# Substitutions in a minibinder against a CbiX/SirB domain

A leucine in a loop of the target lay at the heart of this site, its side chain met by both binder helices and its backbone offering polar groups for hydrogen bonding. The target was a CbiX/SirB N-terminal domain-containing protein from Betaproteobacteria, and the design was a 76-residue minibinder. All structures and binding outcomes here were computed, and none was measured.

Target sequence: MSQEDCIARVYSSHAPACSPYRDVCARTMTAEPLVLFAHGARDARWAEPFEAIRTALQAQQPTRRIELAFLEFMQPSLDEVAAALHADGVERALVVPLFLATGGHLRRDLPAMVEAIGVRFPGLEFRIEAPLGESPAMRRAIVDWLAGM

Starting binder: RRATPAEREFVRLLFRQLRLEIAHEIGADPSGPLPSSGIRDPEFRRAAERMIRLIERLARATGMDAEWDEFAARIS

Computed backbone of the complex, before any changes:
Amino acid sequence: MSQEDCIARVYSSHAPACSPYRDVCARTMTAEPLVLFAHGARDARWAEPFEAIRTALQAQQPTRRIELAFLEFMQPSLDEVAAALHADGVERALVVPLFLATGGHLRRDLPAMVEAIGVRFPGLEFRIEAPLGESPAMRRAIVDWLAGM
Amino acid sequence: RRATPAEREFVRLLFRQLRLEIAHEIGADPSGPLPSSGIRDPEFRRAAERMIRLIERLARATGMDAEWDEFAARIS
């Protein structure tokens, strides 16, 4: 059952302006969309673990928009995800680069791609998180795992 | 405590991902040799070297020395 069908069936009911159900919906719809950004590969099997991560995270956060985009070889690209988000009226999204090692060219190219997206899709703003391999939380989790062995 | 199959599979994921990233950086097929001499960007080289050391520790801790030896030979 789609959310649109649910909303259409409820809109005729009389409800107070400060309904708790309205507050819950507003809270779940304010979660910033997440764009997991991976390199991609000619052999799509290289990206299977990242699709598994997206699926598991979506299951934990069912109302959050969670997308997986690729730099090359595979679809959707970051630009294609941006177009879809923009068409749906999304104003902000968080890009999480799924890279273990980040060189100087990617460090320049990703912000440049995001800037170009902002020009192409006015009203949509991407923010960029630290790459996976530079995440202190990820490093801490791996070290703790090793220490527990 | 021995590493679980899931923990060893996670270490294999890190091997695969770093191979892909190095291959992209040097313009090589990730299934083939990945000579580190092809890395021209010193910032990438430093980041990759840090990750290689972390993955080596994970491989030793999880009993994956043979897989580590193959990975290291591929990127040396």

Each trial made substitutions in the incumbent, the best design up to that point, and was compared with it.

## Trial 1: E21->I + M51->F

In helix 1, binder E21 hydrogen-bonded to the backbone of target L100, that central leucine, and A101, and lay against F99 and L100. In helix 2, binder M51 touched target L100 and G133. The variant was predicted to bind far more weakly, and the starting design remained the incumbent. No reliable pose emerged. An isoleucine side chain cannot form hydrogen bonds, but the rigid phenylalanine could also have been responsible.

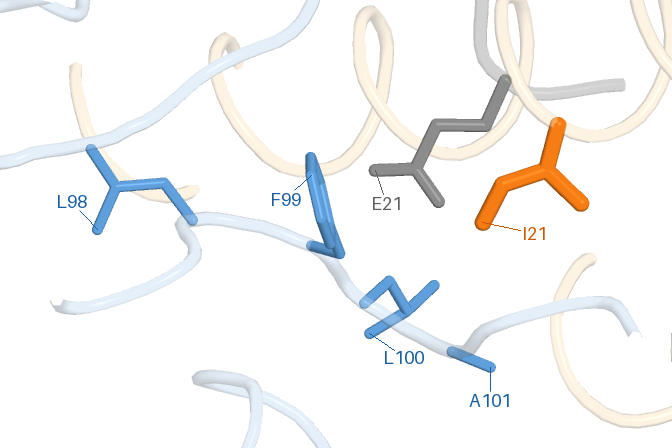
E21->I beside target L98, F99, L100 and A101, with the old side chain gray, the new one orange and target residues blue. Only one of the repeated predictions is pictured each time, with dashes for its possible hydrogen bonds; a bond that most other predictions lack is treated as absent in the text.

## Trial 2: R50->E

Binder R50, in helix 2, had no lasting contact with the target. Reversing its charge gave a design predicted to bind more weakly. E50 did form a salt bridge with target R139, so the contacts did not explain the loss.

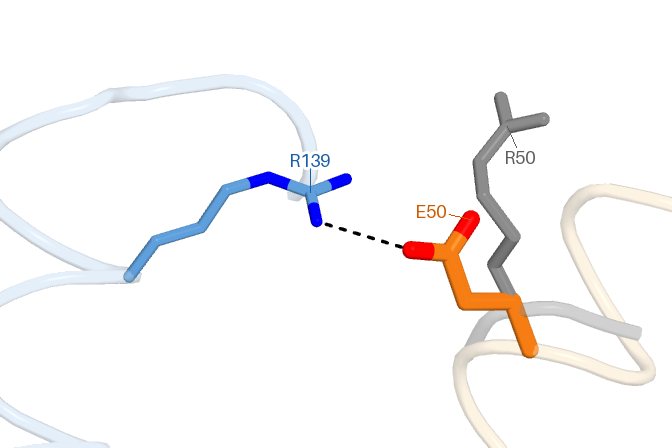
R50->E with target R139.

## Trial 3: H24->A

Binder H24, in helix 1, rested on target H39 and hydrogen-bonded to both H39 and E72. With alanine, predicted binding was about the same, and the incumbent stayed. A24 still touched target H39 but made no hydrogen bonds. Those bonds probably added little net benefit, as often happens when polar groups must give up water to pair.

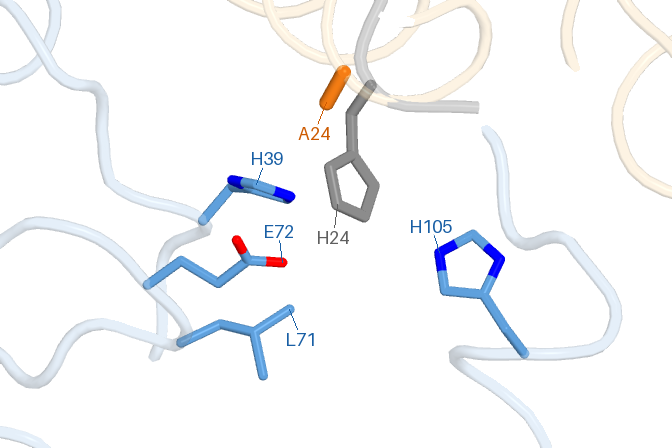
H24->A among target H39, L71, E72 and H105.

## Trial 4: A47->L

The methyl group of binder A47, in helix 2, sat against target A101. The leucine variant was predicted to bind far more weakly and could not be placed with confidence. The helix probably passed too close to the target loop to accommodate a larger side chain.

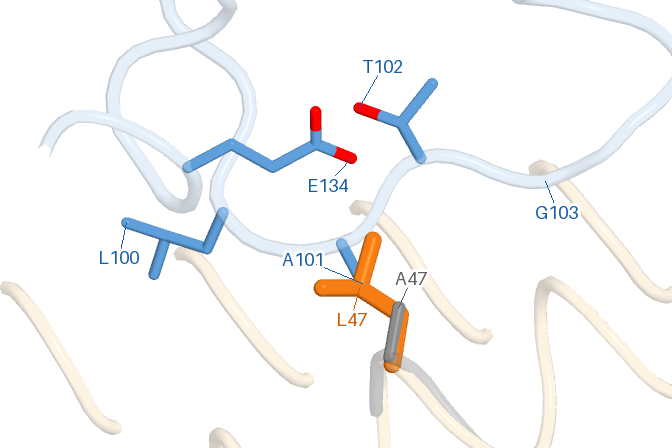
A47->L laid onto the earlier design's pose, near target L100, A101, T102, G103 and E134.

## Trial 5: R16->E + R19->E

Both arginines of binder helix 1 leaned on target W46, and R16 also hydrogen-bonded to the backbone of target R45. Predicted binding became far weaker, with no dependable pose. Arginine can lay its long chain and positive tip against a tryptophan ring, whereas the shorter, negative glutamate is a poorer partner. That may explain the result, though the positions were not tested separately.

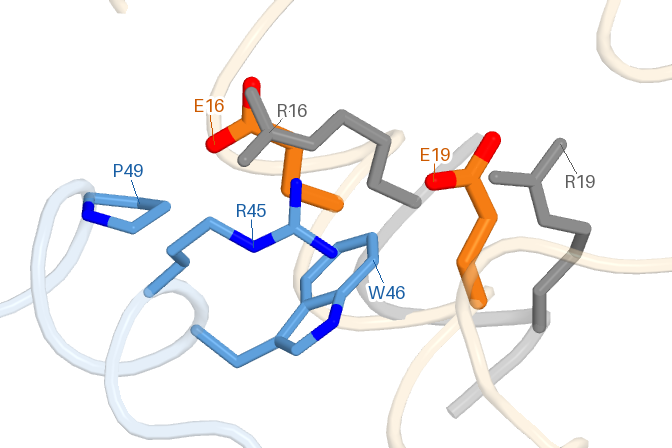
R16->E + R19->E beside target R45, W46 and P49.

## Trial 6: E7->Q + L58->I

Binder E7, early in helix 1, touched and hydrogen-bonded to target W145, while binder L58, in helix 2, met target I142, W145 and L146. This pair was predicted to bind more weakly. Q7 preserved the glutamate's contacts, but I58 no longer reached target L146. Isoleucine branches nearer the backbone and may have fitted this patch less well, although the lost charge at position 7 could also have mattered.

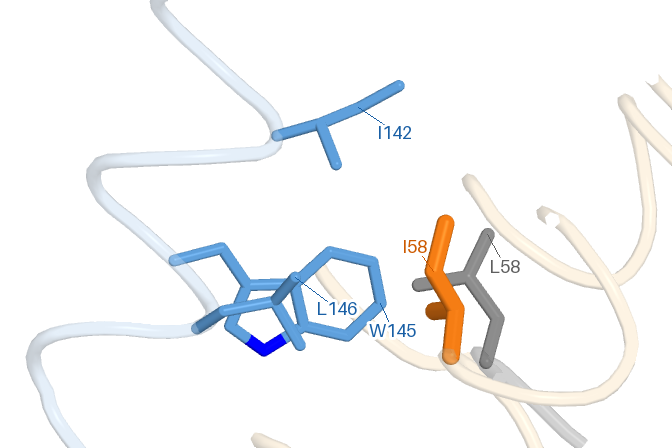
L58->I against target I142, W145 and L146.

## Trial 7: F44->Y + A47->P

In helix 2, binder F44 covered target A101 and G103, and binder A47 also met A101. The resulting design was predicted to bind far more weakly. Both new residues kept those contacts and Y44 added target T102, while binder E43 stopped packing against target R107. Proline may have distorted the helix, since it lacks a backbone amide hydrogen, or the tyrosine hydroxyl may have been poorly accommodated.

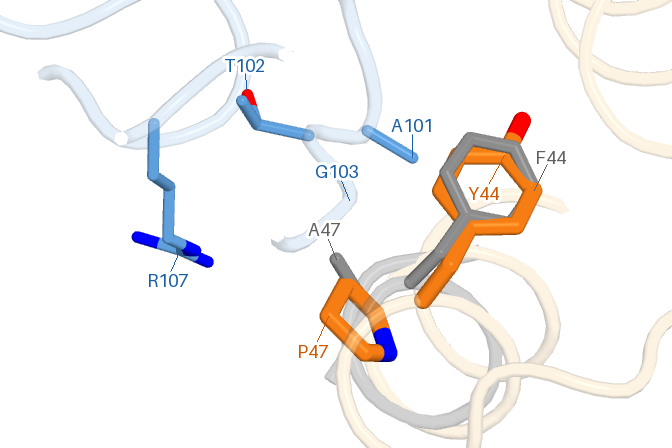
F44->Y + A47->P with target A101, T102, G103 and R107.

## Trial 8: E21->Y + A47->T

Binder E21 bonded to the backbone of target L100 and A101, and binder A47 abutted A101. Replacing both led to far weaker predicted binding and left the pose uncertain. Tyrosine could hardly mimic a compact carboxylate, and branched threonine needs more room than alanine, so either might have disturbed the fit to the loop.

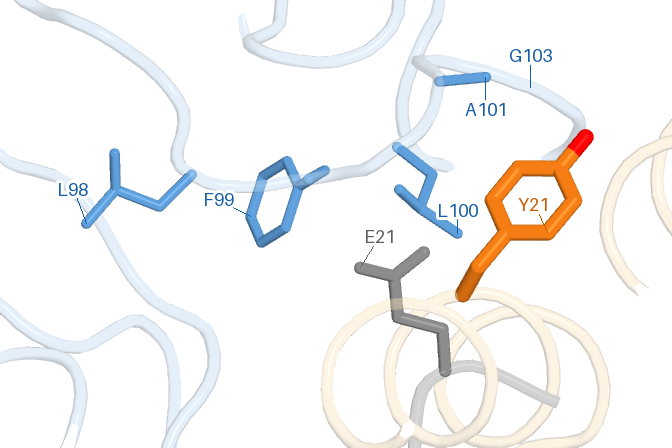
E21->Y near target L98, F99, L100, A101 and G103.

## Trial 9: H24->Y

Here tyrosine replaced the binder histidine that hydrogen-bonded to target H39 and E72. The design was predicted to bind more weakly. Y24 touched target H39, L71, E72, H105 and L106 and hydrogen-bonded to D109. Other contacts rearranged: binder L13 and Q17 gained target W46, but binder R16 lost its bond to target R45, Q17 left target F50 and P30 left target W46. Since alanine had been tolerated, the likelier cost lay in making room for the larger ring.

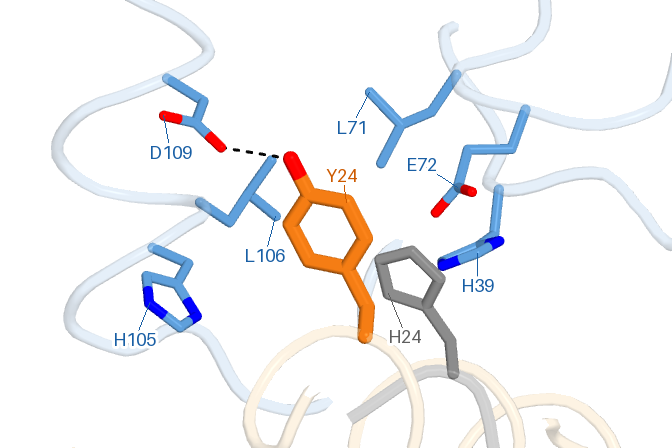
H24->Y among target H39, L71, E72, H105, L106 and D109.

## Trial 10: D41->S

Binder D41, in the loop before helix 2, touched target G103 and hydrogen-bonded to the backbone of G104. With serine, the binder was predicted to bind more weakly. S41 made no persistent contact, binder E43 lost its packing against target R107, and binder R16 lost its bond to target R45. Serine was probably too short, or too weak an acceptor, to hold this part of the loop.

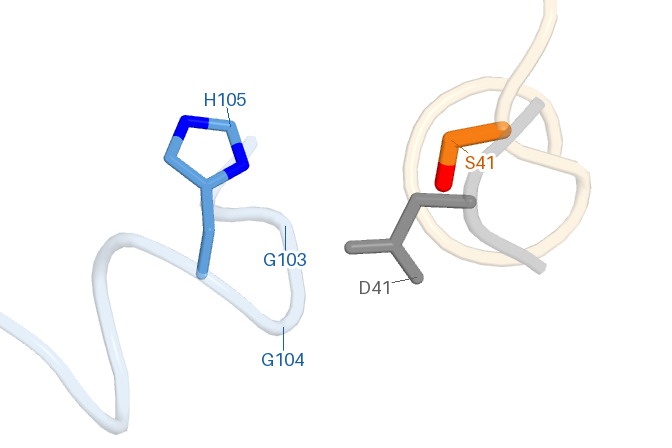
D41->S beside target G103, G104 and H105.

## Trial 11: L13->F + L58->R

Binder L13, in helix 1, touched target P49, and binder L58 lay on target I142, W145 and L146. Weaker binding was predicted for the pair. F13 extended to target F50 and I53, whereas R58 kept only L146, adding a bond to its backbone. Binder E7 also lost its hydrogen bond to target W145. A charge on this hydrophobic patch was a plausible cause, but the phenylalanine could not be cleared.

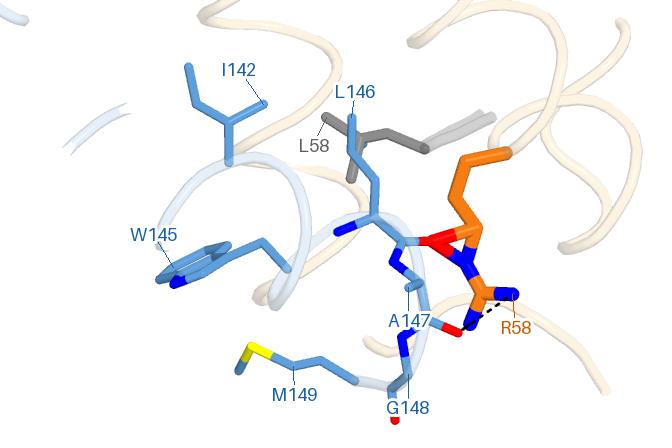
L58->R with target I142, W145, L146 and M149.

## Trial 12: L13->M + A48->L

Binder L13 rested on target P49, while binder A48, in helix 2, only grazed target A101. The variant was predicted to bind more weakly. M13 reached target I53 as well as P49, and L48 settled against target A101. These added contacts did not account for the outcome.

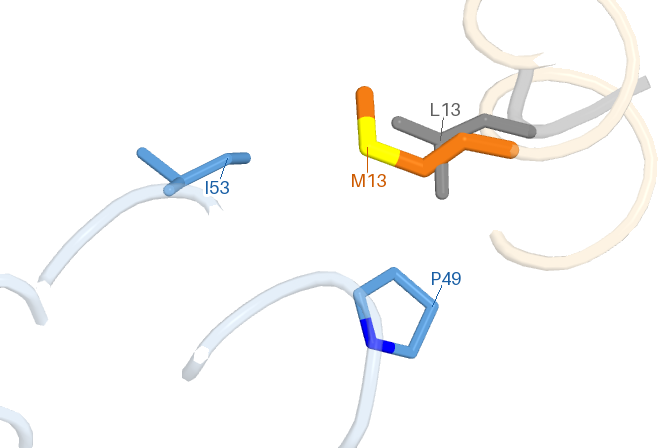
L13->M near target P49 and I53.

## Trial 13: L20->S + I39->S

Binder L20, in helix 1, lay against target A41 and W46, while the binder's loop residue I39 had no regular target partner. The double serine variant was predicted to bind far more weakly, and no trustworthy pose was found. Losing L20 may have removed useful hydrophobic cover, and losing I39 may have loosened the binder's own fold.

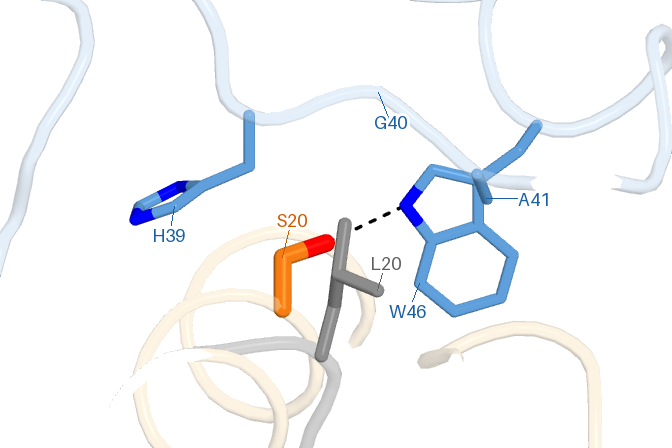
L20->S beside target H39, G40, A41 and W46.

## Trial 14: Q17->I + A48->S

Binder Q17, in helix 1, lay against target F50 and L100, and binder A48 just brushed target A101. This design was predicted to bind far more tightly and became the incumbent, carrying both substitutions forward. I17 kept the glutamine's partners, S48 remained marginal, and binder L13 gained target I53. A nonpolar side chain probably suited the space between phenylalanine and leucine better than an amide, which is costly to bury. A contribution from S48 could not be excluded.

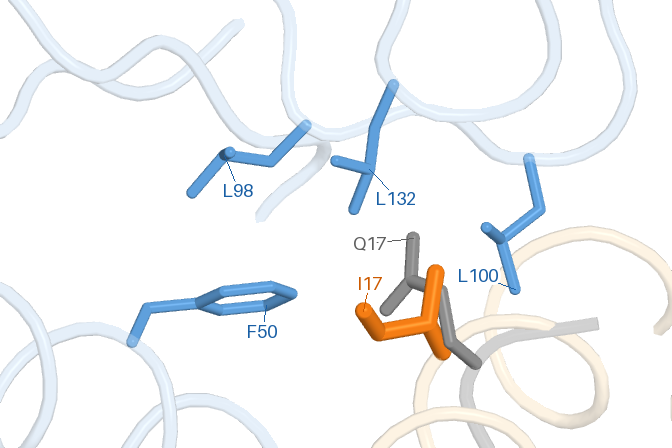
Q17->I among target F50, L98, L100 and L132.

## Trial 15: L20->Q + I55->V

In the new incumbent, binder L20 touched target F50, and binder I55, in helix 2, skimmed target L100. The variant was predicted to bind far more weakly. The pose shifted, with Q20 meeting target A38, H39 and F99 and bonding to the backbone of H39 and L98, while V55 had no stable contact. Binder L14 left target L100, and binder R16 and D41 lost their bonds to the target backbone. Satisfying the new amide may have pulled the binder out of place, though the smaller valine could have contributed.

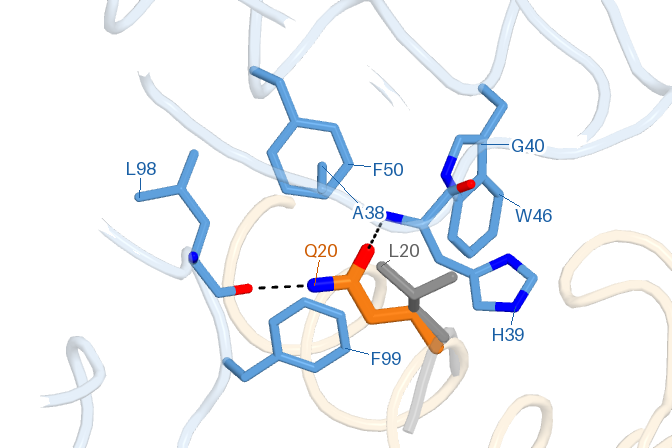
L20->Q with the old binder laid onto the new pose, near target A38, H39, F50, L98 and F99.

## Trial 16: E21->D

Binder E21 now touched target H39, F99 and L100 and still bonded to the backbone of L100 and A101. Shortened by one methylene, it gave a design predicted to bind more tightly, which became the incumbent. D21 kept the backbone bonds and added a hydrogen bond to target H39. Binder I17 gained target F99, binder L18 gained target L100, and binder S31 bonded to target W46. The shorter carboxylate probably let helix 1 sit closer while keeping its hold on the loop.

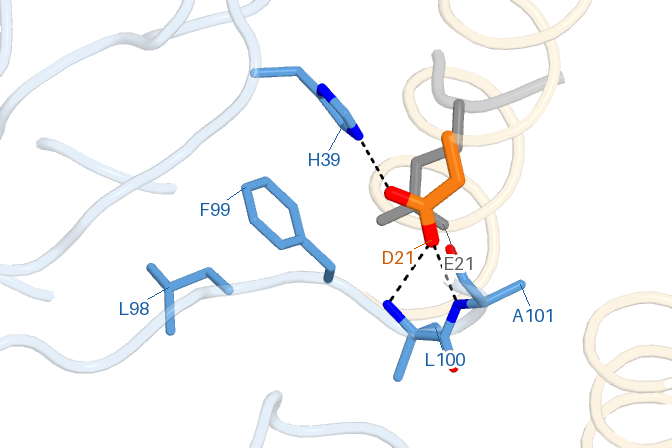
E21->D with target H39, L98, F99, L100 and A101.

## Trial 17: F44->L

The ring of binder F44 lay across target A101, T102 and G103. With leucine, the design was predicted to bind far more weakly. L44 touched the same residues, but neighbouring binder E43 lost its contact with target G103 and its bond to the backbone of G104. A flat ring may have covered this stretch better and helped to position E43.

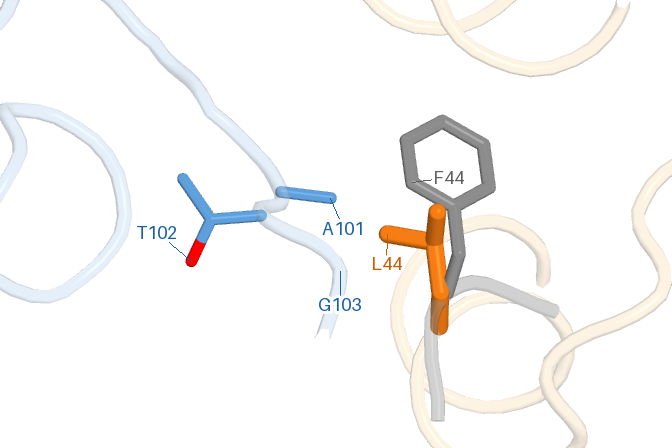
F44->L against target A101, T102 and G103.

## Trial 18: I17->L

Binder I17 met target F50, F99 and L100. Its isomer leucine left predicted binding essentially unchanged, so I17 was retained. L17 traded target F99 for L98, and binder R16 gained a bond to the backbone of target W46. Hydrophobic character seemed to matter more here than exact branching.

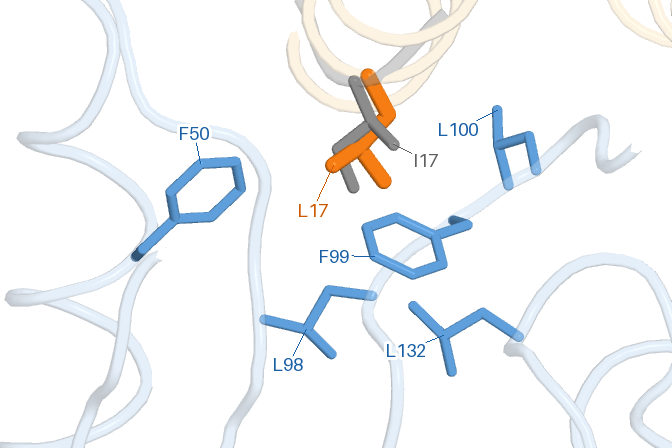
I17->L among target F50, L98, F99, L100 and L132.

## The final design: Q17->I + E21->D + A48->S

The best design came from trial 16. It had a confidently modelled interface and was predicted to bind far more tightly than the start.

Final binder: RRATPAEREFVRLLFRILRLDIAHEIGADPSGPLPSSGIRDPEFRRASERMIRLIERLARATGMDAEWDEFAARIS

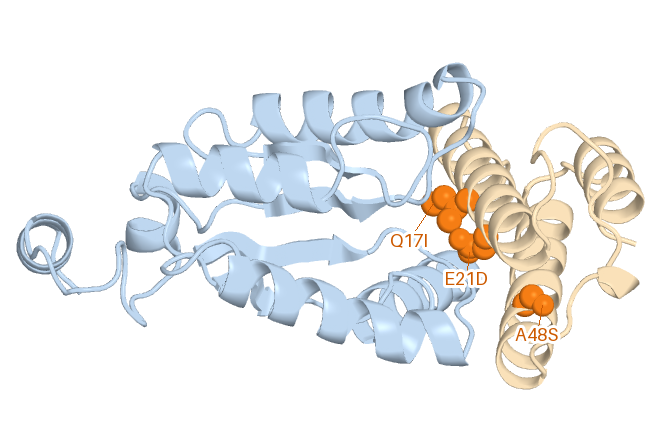
The whole final complex, with the target pale blue, the binder pale orange and the side chains of Q17->I + E21->D + A48->S as orange spheres.

## What this target wanted from a binder

The predictions favored a carboxylate at binder position 21, preferably aspartate, bonded to the backbone of target L100 and A101. Around it they favored nonpolar side chains, with isoleucine or leucine at 17 and, on evidence from paired substitutions only, leucine at 20. Along target A101 to G104, single substitutions supported the binder's aspartate at 41, phenylalanine at 44 and small alanine at 47. Paired trials also suggested keeping binder R16 and R19 against target W46, and binder L58 on target I142, W145 and L146.

The predictions argued against a bulky residue at binder position 47, tyrosine at 24, serine at 41, leucine at 44 and glutamate at 50. Less directly, they discouraged polar residues at 17 and 20, acids at 16 and 19, and a charge at 58. Extra contacts alone were a poor guide, since several variants gained them and were still predicted to bind more weakly.